The target is the phosphate-specific transport system accessory protein PhoU, from Bacillota.

Target sequence: MKMDESLAAFQALILQMYRKVKTMHELALDILRSGDKEKALQLIYMDDFVNHLEEEINDQAQTVLALLSPVATDLRKVIAGIKIASDLERIGDYAKNIADYVIKKGPAEPPFVGEQAEAIGRLFLAMLDAAMDAYQKEDVAQAYRIPQQDEQINDQFAELSGQIETAVMQGMQMEHVVPLVAMLRNFERAGDHTKNICEHLIYQVKGQHIDFG

Starting minibinder: DRKEAILKFLRLLFKFFRSASDDDDDDDDDFDRLIRFLRDEMPEFLSSDEIEALIKAAQEARRAFKAQQ

Predicted structure:
Amino acid sequence: MKMDESLAAFQALILQMYRKVKTMHELALDILRSGDKEKALQLIYMDDFVNHLEEEINDQAQTVLALLSPVATDLRKVIAGIKIASDLERIGDYAKNIADYVIKKGPAEPPFVGEQAEAIGRLFLAMLDAAMDAYQKEDVAQAYRIPQQDEQINDQFAELSGQIETAVMQGMQMEHVVPLVAMLRNFERAGDHTKNICEHLIYQVKGQHIDFG
Amino acid sequence: DRKEAILKFLRLLFKFFRSASDDDDDDDDDFDRLIRFLRDEMPEFLSSDEIEALIKAAQEARRAFKAQQ
Repeated sequence: MKMDESLAAFQALILQMYRKVKTMHELALDILRSGDKEKALQLIYMDDFVNHLEEEINDQAQTVLALLSPVATDLRKVIAGIKIASDLERIGDYAKNIADYVIKKGPAEPPFVGEQAEAIGRLFLAMLDAAMDAYQKEDVAQAYRIPQQDEQINDQFAELSGQIETAVMQGMQMEHVVPLVAMLRNFERAGDHTKNICEHLIYQVKGQHIDFG
Repeated sequence: DRKEAILKFLRLLFKFFRSASDDDDDDDDDFDRLIRFLRDEMPEFLSSDEIEALIKAAQEARRAFKAQQ
């Protein structure tokens, strides 16, 4: 069956893209603490590979649409897959932004920022893993539960923000805070796009447009 | 009172960054409040060089957020 094989290959590319993006974020957490600029440059190079995977996914979607004329659920798989790939590309960009910060500014300072960013990043990675597991299994029930994990991320981020406030009161330079906080927001943006992946999976399976917010 | 001004600046900064990253329509309003606070309230506590550095950093962050949207 040409349709089933083509859709399986299409999904496999999306899962490959997810694994690369996950590796990029794991590396981002390491470099925020270590300040390793060679690894930060490696991460930026990996973003080119993620961008190429998105192009390949879009090309394969175009080929499926043009040659196989999918309908109903098969069409929704193609549409959702394009949108999920776009979300994964954005999540990869956020890892690259973290690497750009390290190249320009070094590791996150004071050290508690890197430690807390790693805790937040581990929560995000667990959320991404769950979203992509739900995608692979077409598990709508799991997709509805995943946005609750974003609340944990937001709570940890609020805690980190309070610790940064304390550090500024104790002598941390205020001009260093602006780029630091801008860089840290990349984790929150990655979580938001992971919720979008869950929305697209629900659309794929149920044909329903959900907005988790 | 310096401490309270610094806390208010940080709270305005965090609010601006939240609205700028969420595609909310409020990011221009939040940015304007942040800049006005830096210009109107912070000169009592910071040098003009420090204030201009903070404004420049906030402007750069705003441009980066918009370029990715």

All structures and outcomes here are computed predictions, untested by experiment.

## Step 1: F9→I

F9→I likely gives a looser binder than the parent sequence, meaning the best design so far, which stays unchanged. F9, on the binder's first helix, lies against target M174. With isoleucine the complex cannot be modelled reliably, perhaps because the shorter side chain leaves that methionine poorly covered.

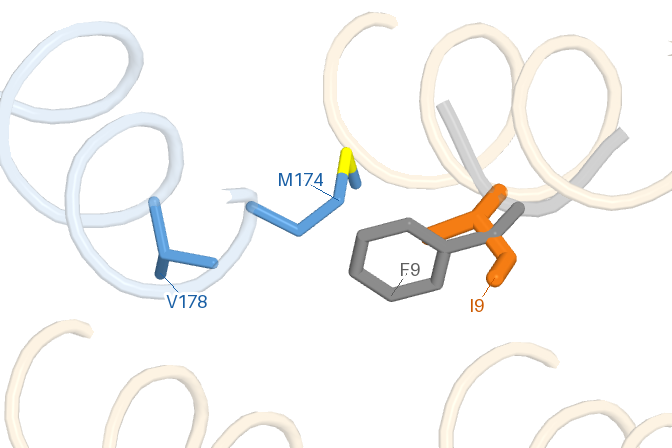
F9→I near target M174 and V178, with the old side chain gray, the new one orange and target residues blue. Each close-up shows one of several predicted models, with close polar atoms joined by dashes; the text follows the consensus of the predictions, so the two can differ.

## Step 2: R18→E

With R18→E, predicted binding holds steady. Arginine on helix 1 sits against the like charge of target R185, so an acid might seem a better partner, but the glutamate only grazes it. The parent keeps R18.

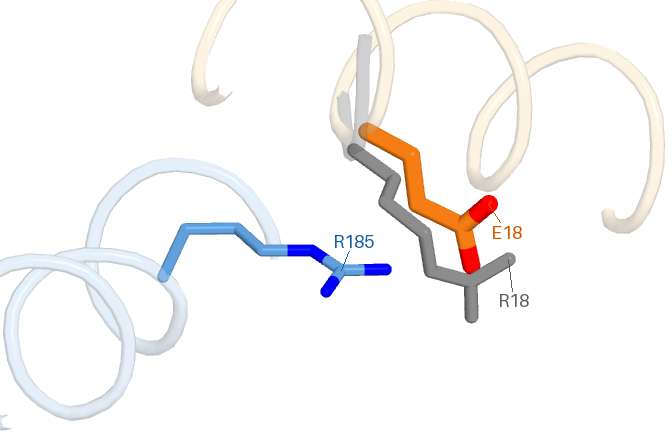
R18→E beside target R185.

## Step 3: I6→W + R11→K + Q68→E

The verdict on I6→W + R11→K + Q68→E is poorer predicted binding. In the parent, I6 meets target M169 and M174, R11 pairs with target E165, and Q68 hydrogen-bonds to target R90 and N97. The discarded variant has no dependable binding mode. Tryptophan may crowd the methionines, but no single substitution can be blamed.

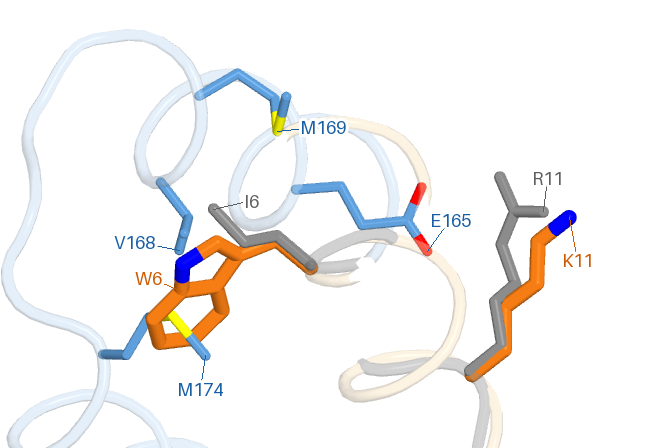
I6→W and R11→K laid onto the parent's pose, near target E165, V168, M169 and M174.

## Step 4: F9→W

F9→W is predicted to bind far more tightly and joins the parent sequence. The indole keeps the contact with target M174 and extends to V178, while binder F14 picks up target I164 and binder R18 hydrogen-bonds to target N154. Given the isoleucine result, this hydrophobic patch seems to reward a broad aromatic face.

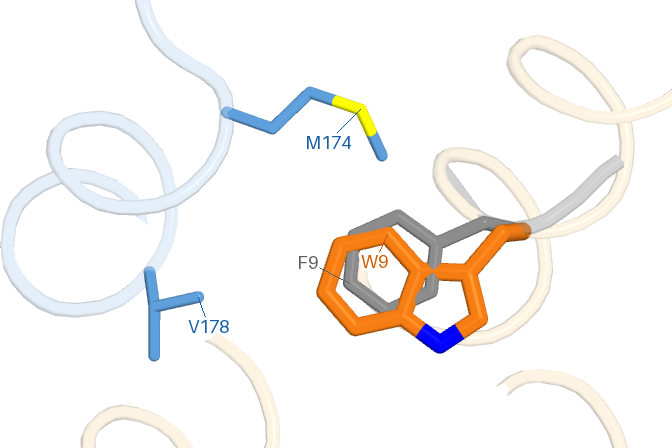
F9→W with target M174 and V178.

## Step 5: F17→Q

After F17→Q, modelled binding deteriorates, so F17 stays. Its ring, on helix 1, covers target V178, V181, A182 and R185. Glutamine still touches V181 and A182 and hydrogen-bonds to the target backbone, but a polar amide is probably a poor trade on this largely nonpolar surface.

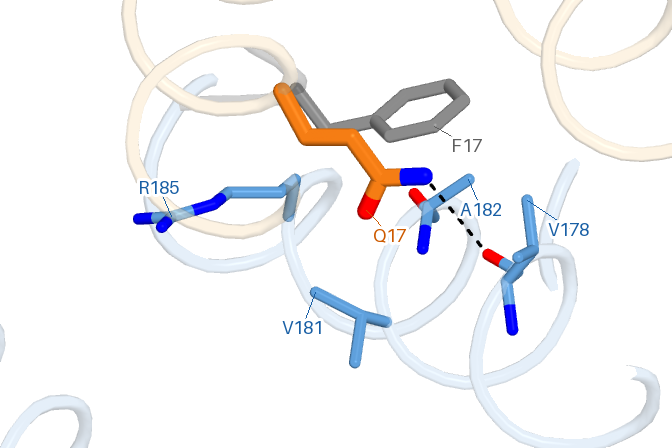
F17→Q among target V178, V181, A182 and R185.

## Step 6: F14→L

F14→L comes out as a predicted loss and is dropped. The phenylalanine spans target S161, I164, E165 and V181 from helix 1, whereas leucine only brushes S161 and V181. Hydrophobicity alone seems insufficient without the ring's reach.

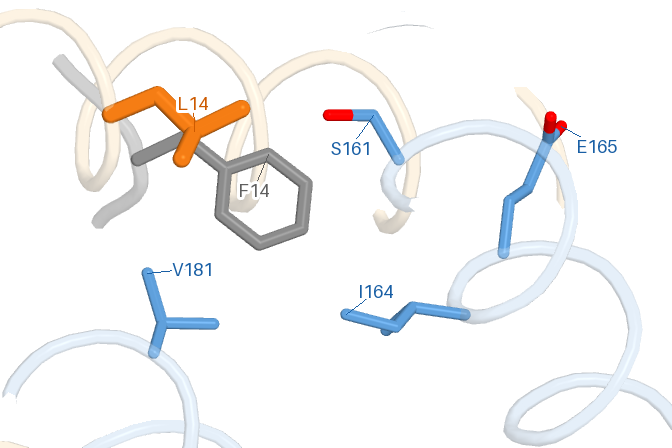
F14→L with target S161, I164, E165 and V181.

## Step 7: L54→R

L54→R likely makes a far looser binder and is rejected. L54, on helix 3, rests on target M174 and E175. Arginine could in principle pair with E175, yet no convincing complex emerges. A long, charged side chain probably fits badly beside the methionine.

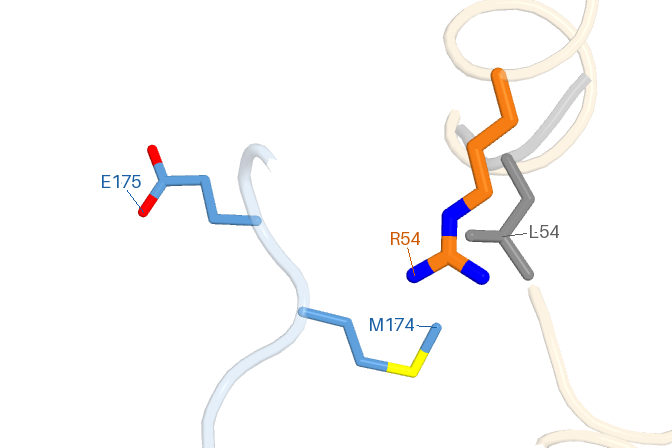
L54→R beside target M174 and E175.

## Step 8: F17→V + A53→K + A61→T

With F17→V + A53→K + A61→T, predicted binding improves, and all three enter the parent sequence. Valine gives up target V178 and A182 but keeps V181 and R185, staying nonpolar where glutamine did not. On helix 3, K53 only skims target E175, as alanine did, and T61 adds a glancing contact with target P179. These contacts do not explain the gain, and the credit cannot be divided.

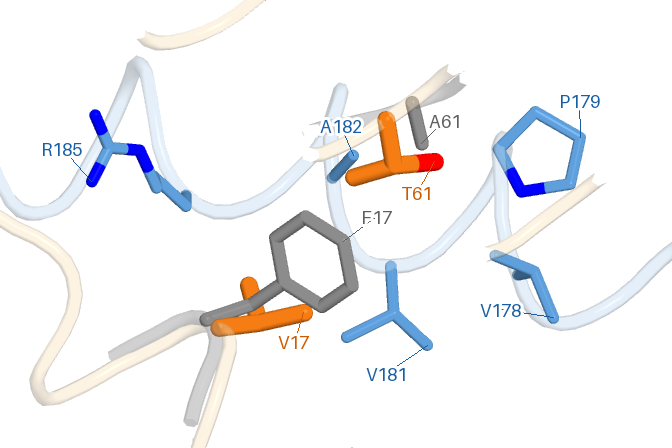
F17→V and A61→T with target V178, P179, V181, A182 and R185.

## Step 9: I6→V

The result of I6→V is essentially unchanged predicted binding. Valine reaches target M169 and M174 just as isoleucine does, so the extra carbon appears dispensable. The parent retains I6.

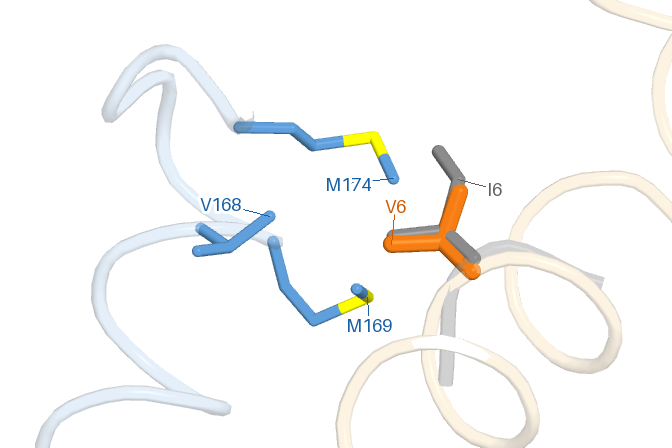
I6→V near target V168, M169 and M174.

## Step 10: R11→Q + R18→G + F65→W

R11→Q + R18→G + F65→W is expected to bind more loosely and is set aside. Binder positions 11 and 18 lose their salt bridges to target E165 and E188, though glycine makes a backbone hydrogen bond to target R189. On helix 3, W65 keeps target A182 but loses R185. Glycine may also destabilize helix 1, but these effects cannot be separated.

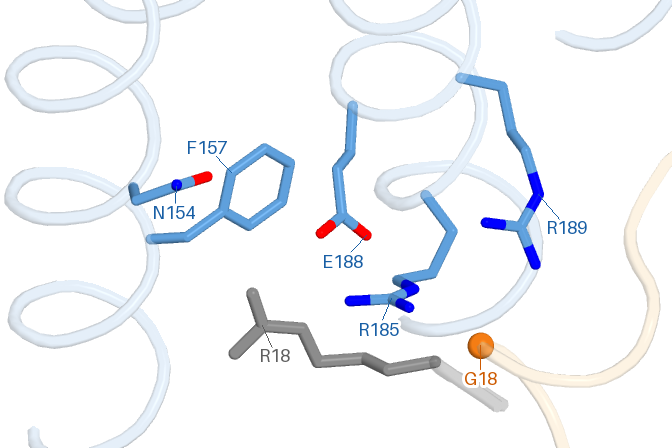
R18→G with target N154, F157, R185, E188 and R189.

## Step 11: R11→Y

After R11→Y, modelled binding stays about level, and the parent keeps R11. Tyrosine forms no lasting contact with the target, so the salt bridge to target E165 disappears at no evident cost. That ion pair probably contributes little.

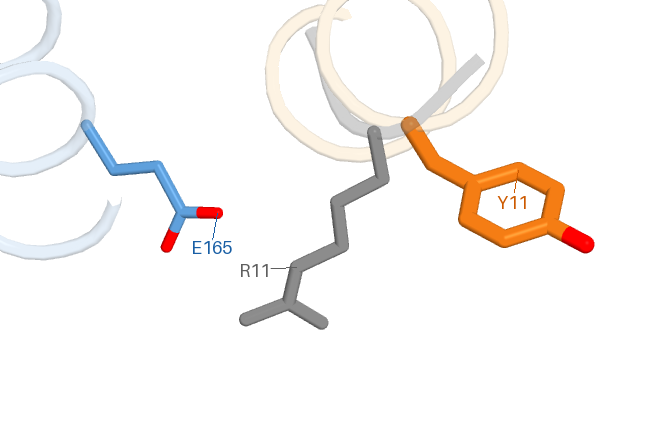
R11→Y beside target E165.

## Step 12: Q68→E

Q68→E amounts to no real change in predicted binding and is not adopted. Near the binder's C-terminus, glutamate preserves the hydrogen bond to target N97, adds a backbone one to target R90 and pairs with target R185. The cost of desolvating the charge may cancel these gains.

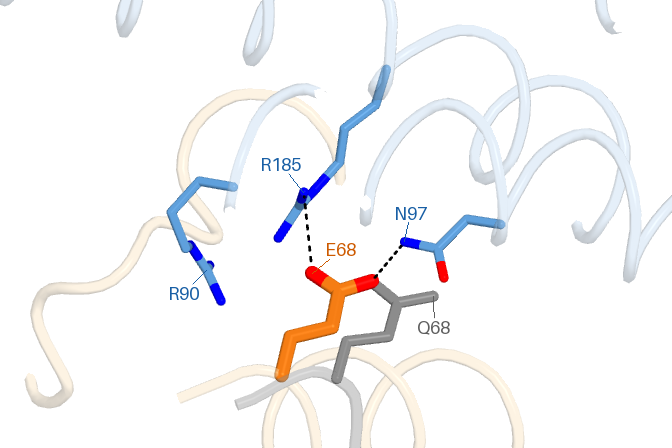
Q68→E with target R90, N97 and R185.

## Step 13: D22→G

D22→G likely binds on a par with the parent, which keeps D22. Neither residue holds a steady target contact here at the end of helix 1, which probably explains the indifference.

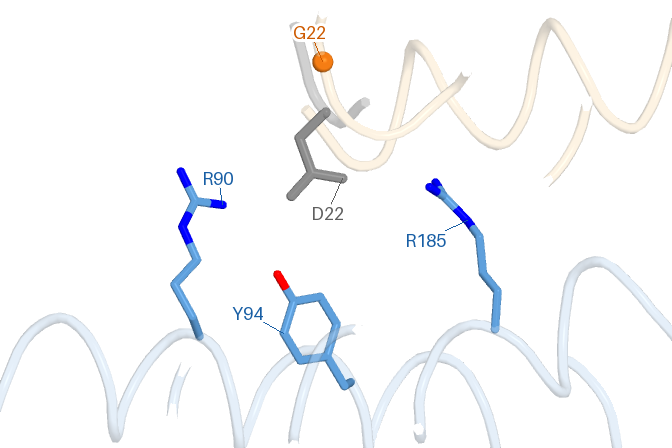
D22→G near target R90, Y94 and R185.

## Step 14: L54→A

With L54→A, predicted binding strengthens, and alanine is carried forward. It keeps target M174 and lets go of E175. On helix 1, R2 gains a hydrogen bond to the backbone of target M169, I6 shifts from target M174 to V168, and L13 reaches target V181, while R11 loses its salt bridge. Less bulk at 54 may let the binder settle more comfortably, consistent with the arginine result.

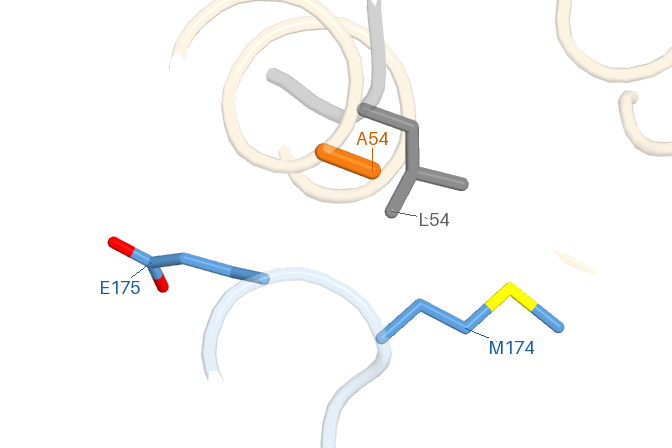
L54→A beside target M174 and E175.

## Step 15: I6→V

The outcome of I6→V in this new background is again little change in predicted binding. Both side chains now lie against target V168 and M169, so either branched hydrophobe seems adequate. I6 remains.

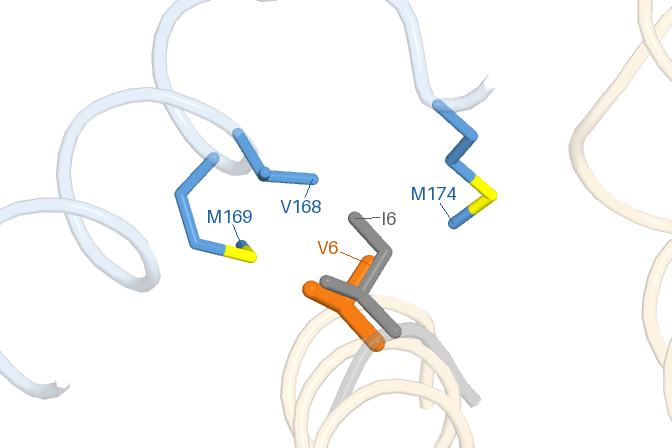
I6→V with target V168, M169 and M174.

## Step 16: M42→L + A54→F + A58→D

M42→L + A54→F + A58→D is predicted to bind far more loosely and is discarded. In the parent, M42 on helix 2 and A54 both contact target M174, while A58 on helix 3 lies at the edge of target V178. The variant cannot be placed with confidence. Crowding at 54 or a charge beside the valine could be responsible.

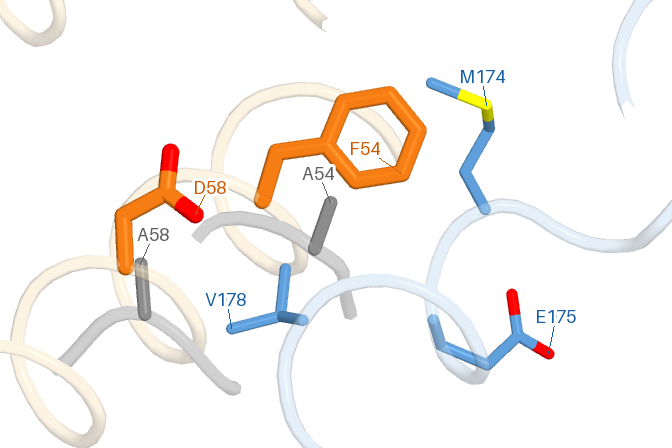
A54→F and A58→D near target M174, E175 and V178.

## Step 17: M42→Y + A54→E + A58→L

After M42→Y + A54→E + A58→L, modelled binding falls sharply, leaving the parent unchanged. Again there is no reliable complex to inspect. All three side chains grow around target M174 and V178, and binder E54 might repel target E175, but none is tested alone.

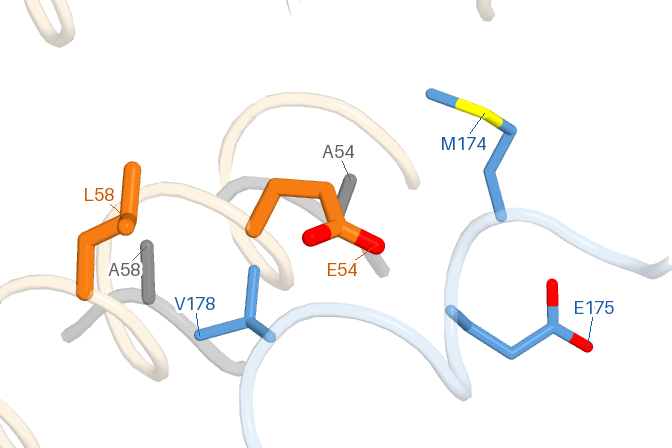
A54→E and A58→L near target M174, E175 and V178.

## Step 18: A57→L

A57→L ends in much poorer predicted binding and is not kept. From helix 3, leucine touches target E175 and V178 just as alanine does, so its own contacts do not explain the drop. Elsewhere, binder R2 loses its hydrogen bond to target M169 and binder V17 loses target A182, suggesting that the added bulk displaces the binder.

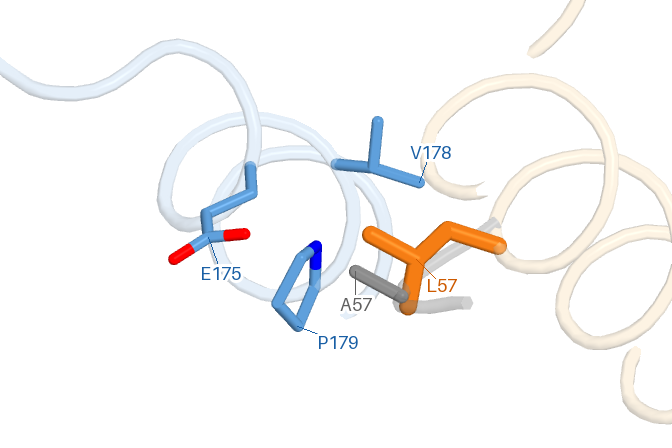
A57→L with target E175, V178 and P179.

## What the target wants

The best design comes from step 14. It carries F9→W + F17→V + A53→K + L54→A + A61→T and is predicted to bind far better than the start.

Final sequence: DRKEAILKWLRLLFKFVRSASDDDDDDDDDFDRLIRFLRDEMPEFLSSDEIEKAIKAAQETRRAFKAQQ

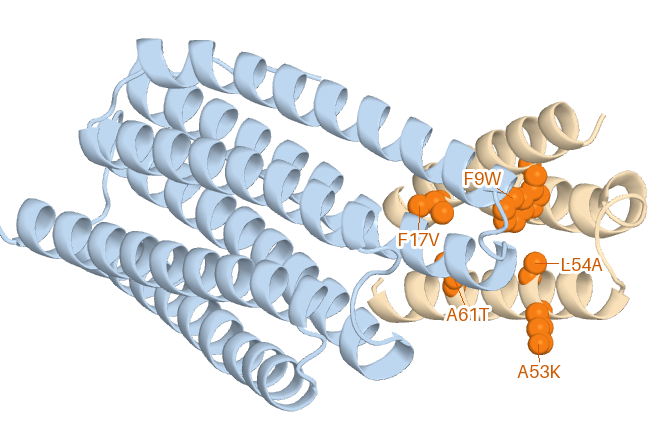
The final complex, with the target pale blue, the binder pale orange and side chains that differ from the start as orange spheres.

The predictions favor hydrophobic coverage of target V168, M169, M174, V178, V181 and A182, mostly from the binder's first helix. That means tryptophan at 9, phenylalanine over leucine at 14, a nonpolar residue at 17 and isoleucine or valine at 6. Binder L7, L10, L13, M42 and F65 also line the interface, though none is varied alone.

Where helix 3 passes target M174, E175 and V178, the models prefer alanine at binder positions 54 and 57. Single substitutions at the polar binder positions 11, 18, 22 and 68 make little predicted difference, even when a salt bridge comes or goes. The changes to avoid, on these predictions, are shrinking the aromatics at 9 and 14, making 17 polar, and putting bulk or charge at 54 or bulk at 57.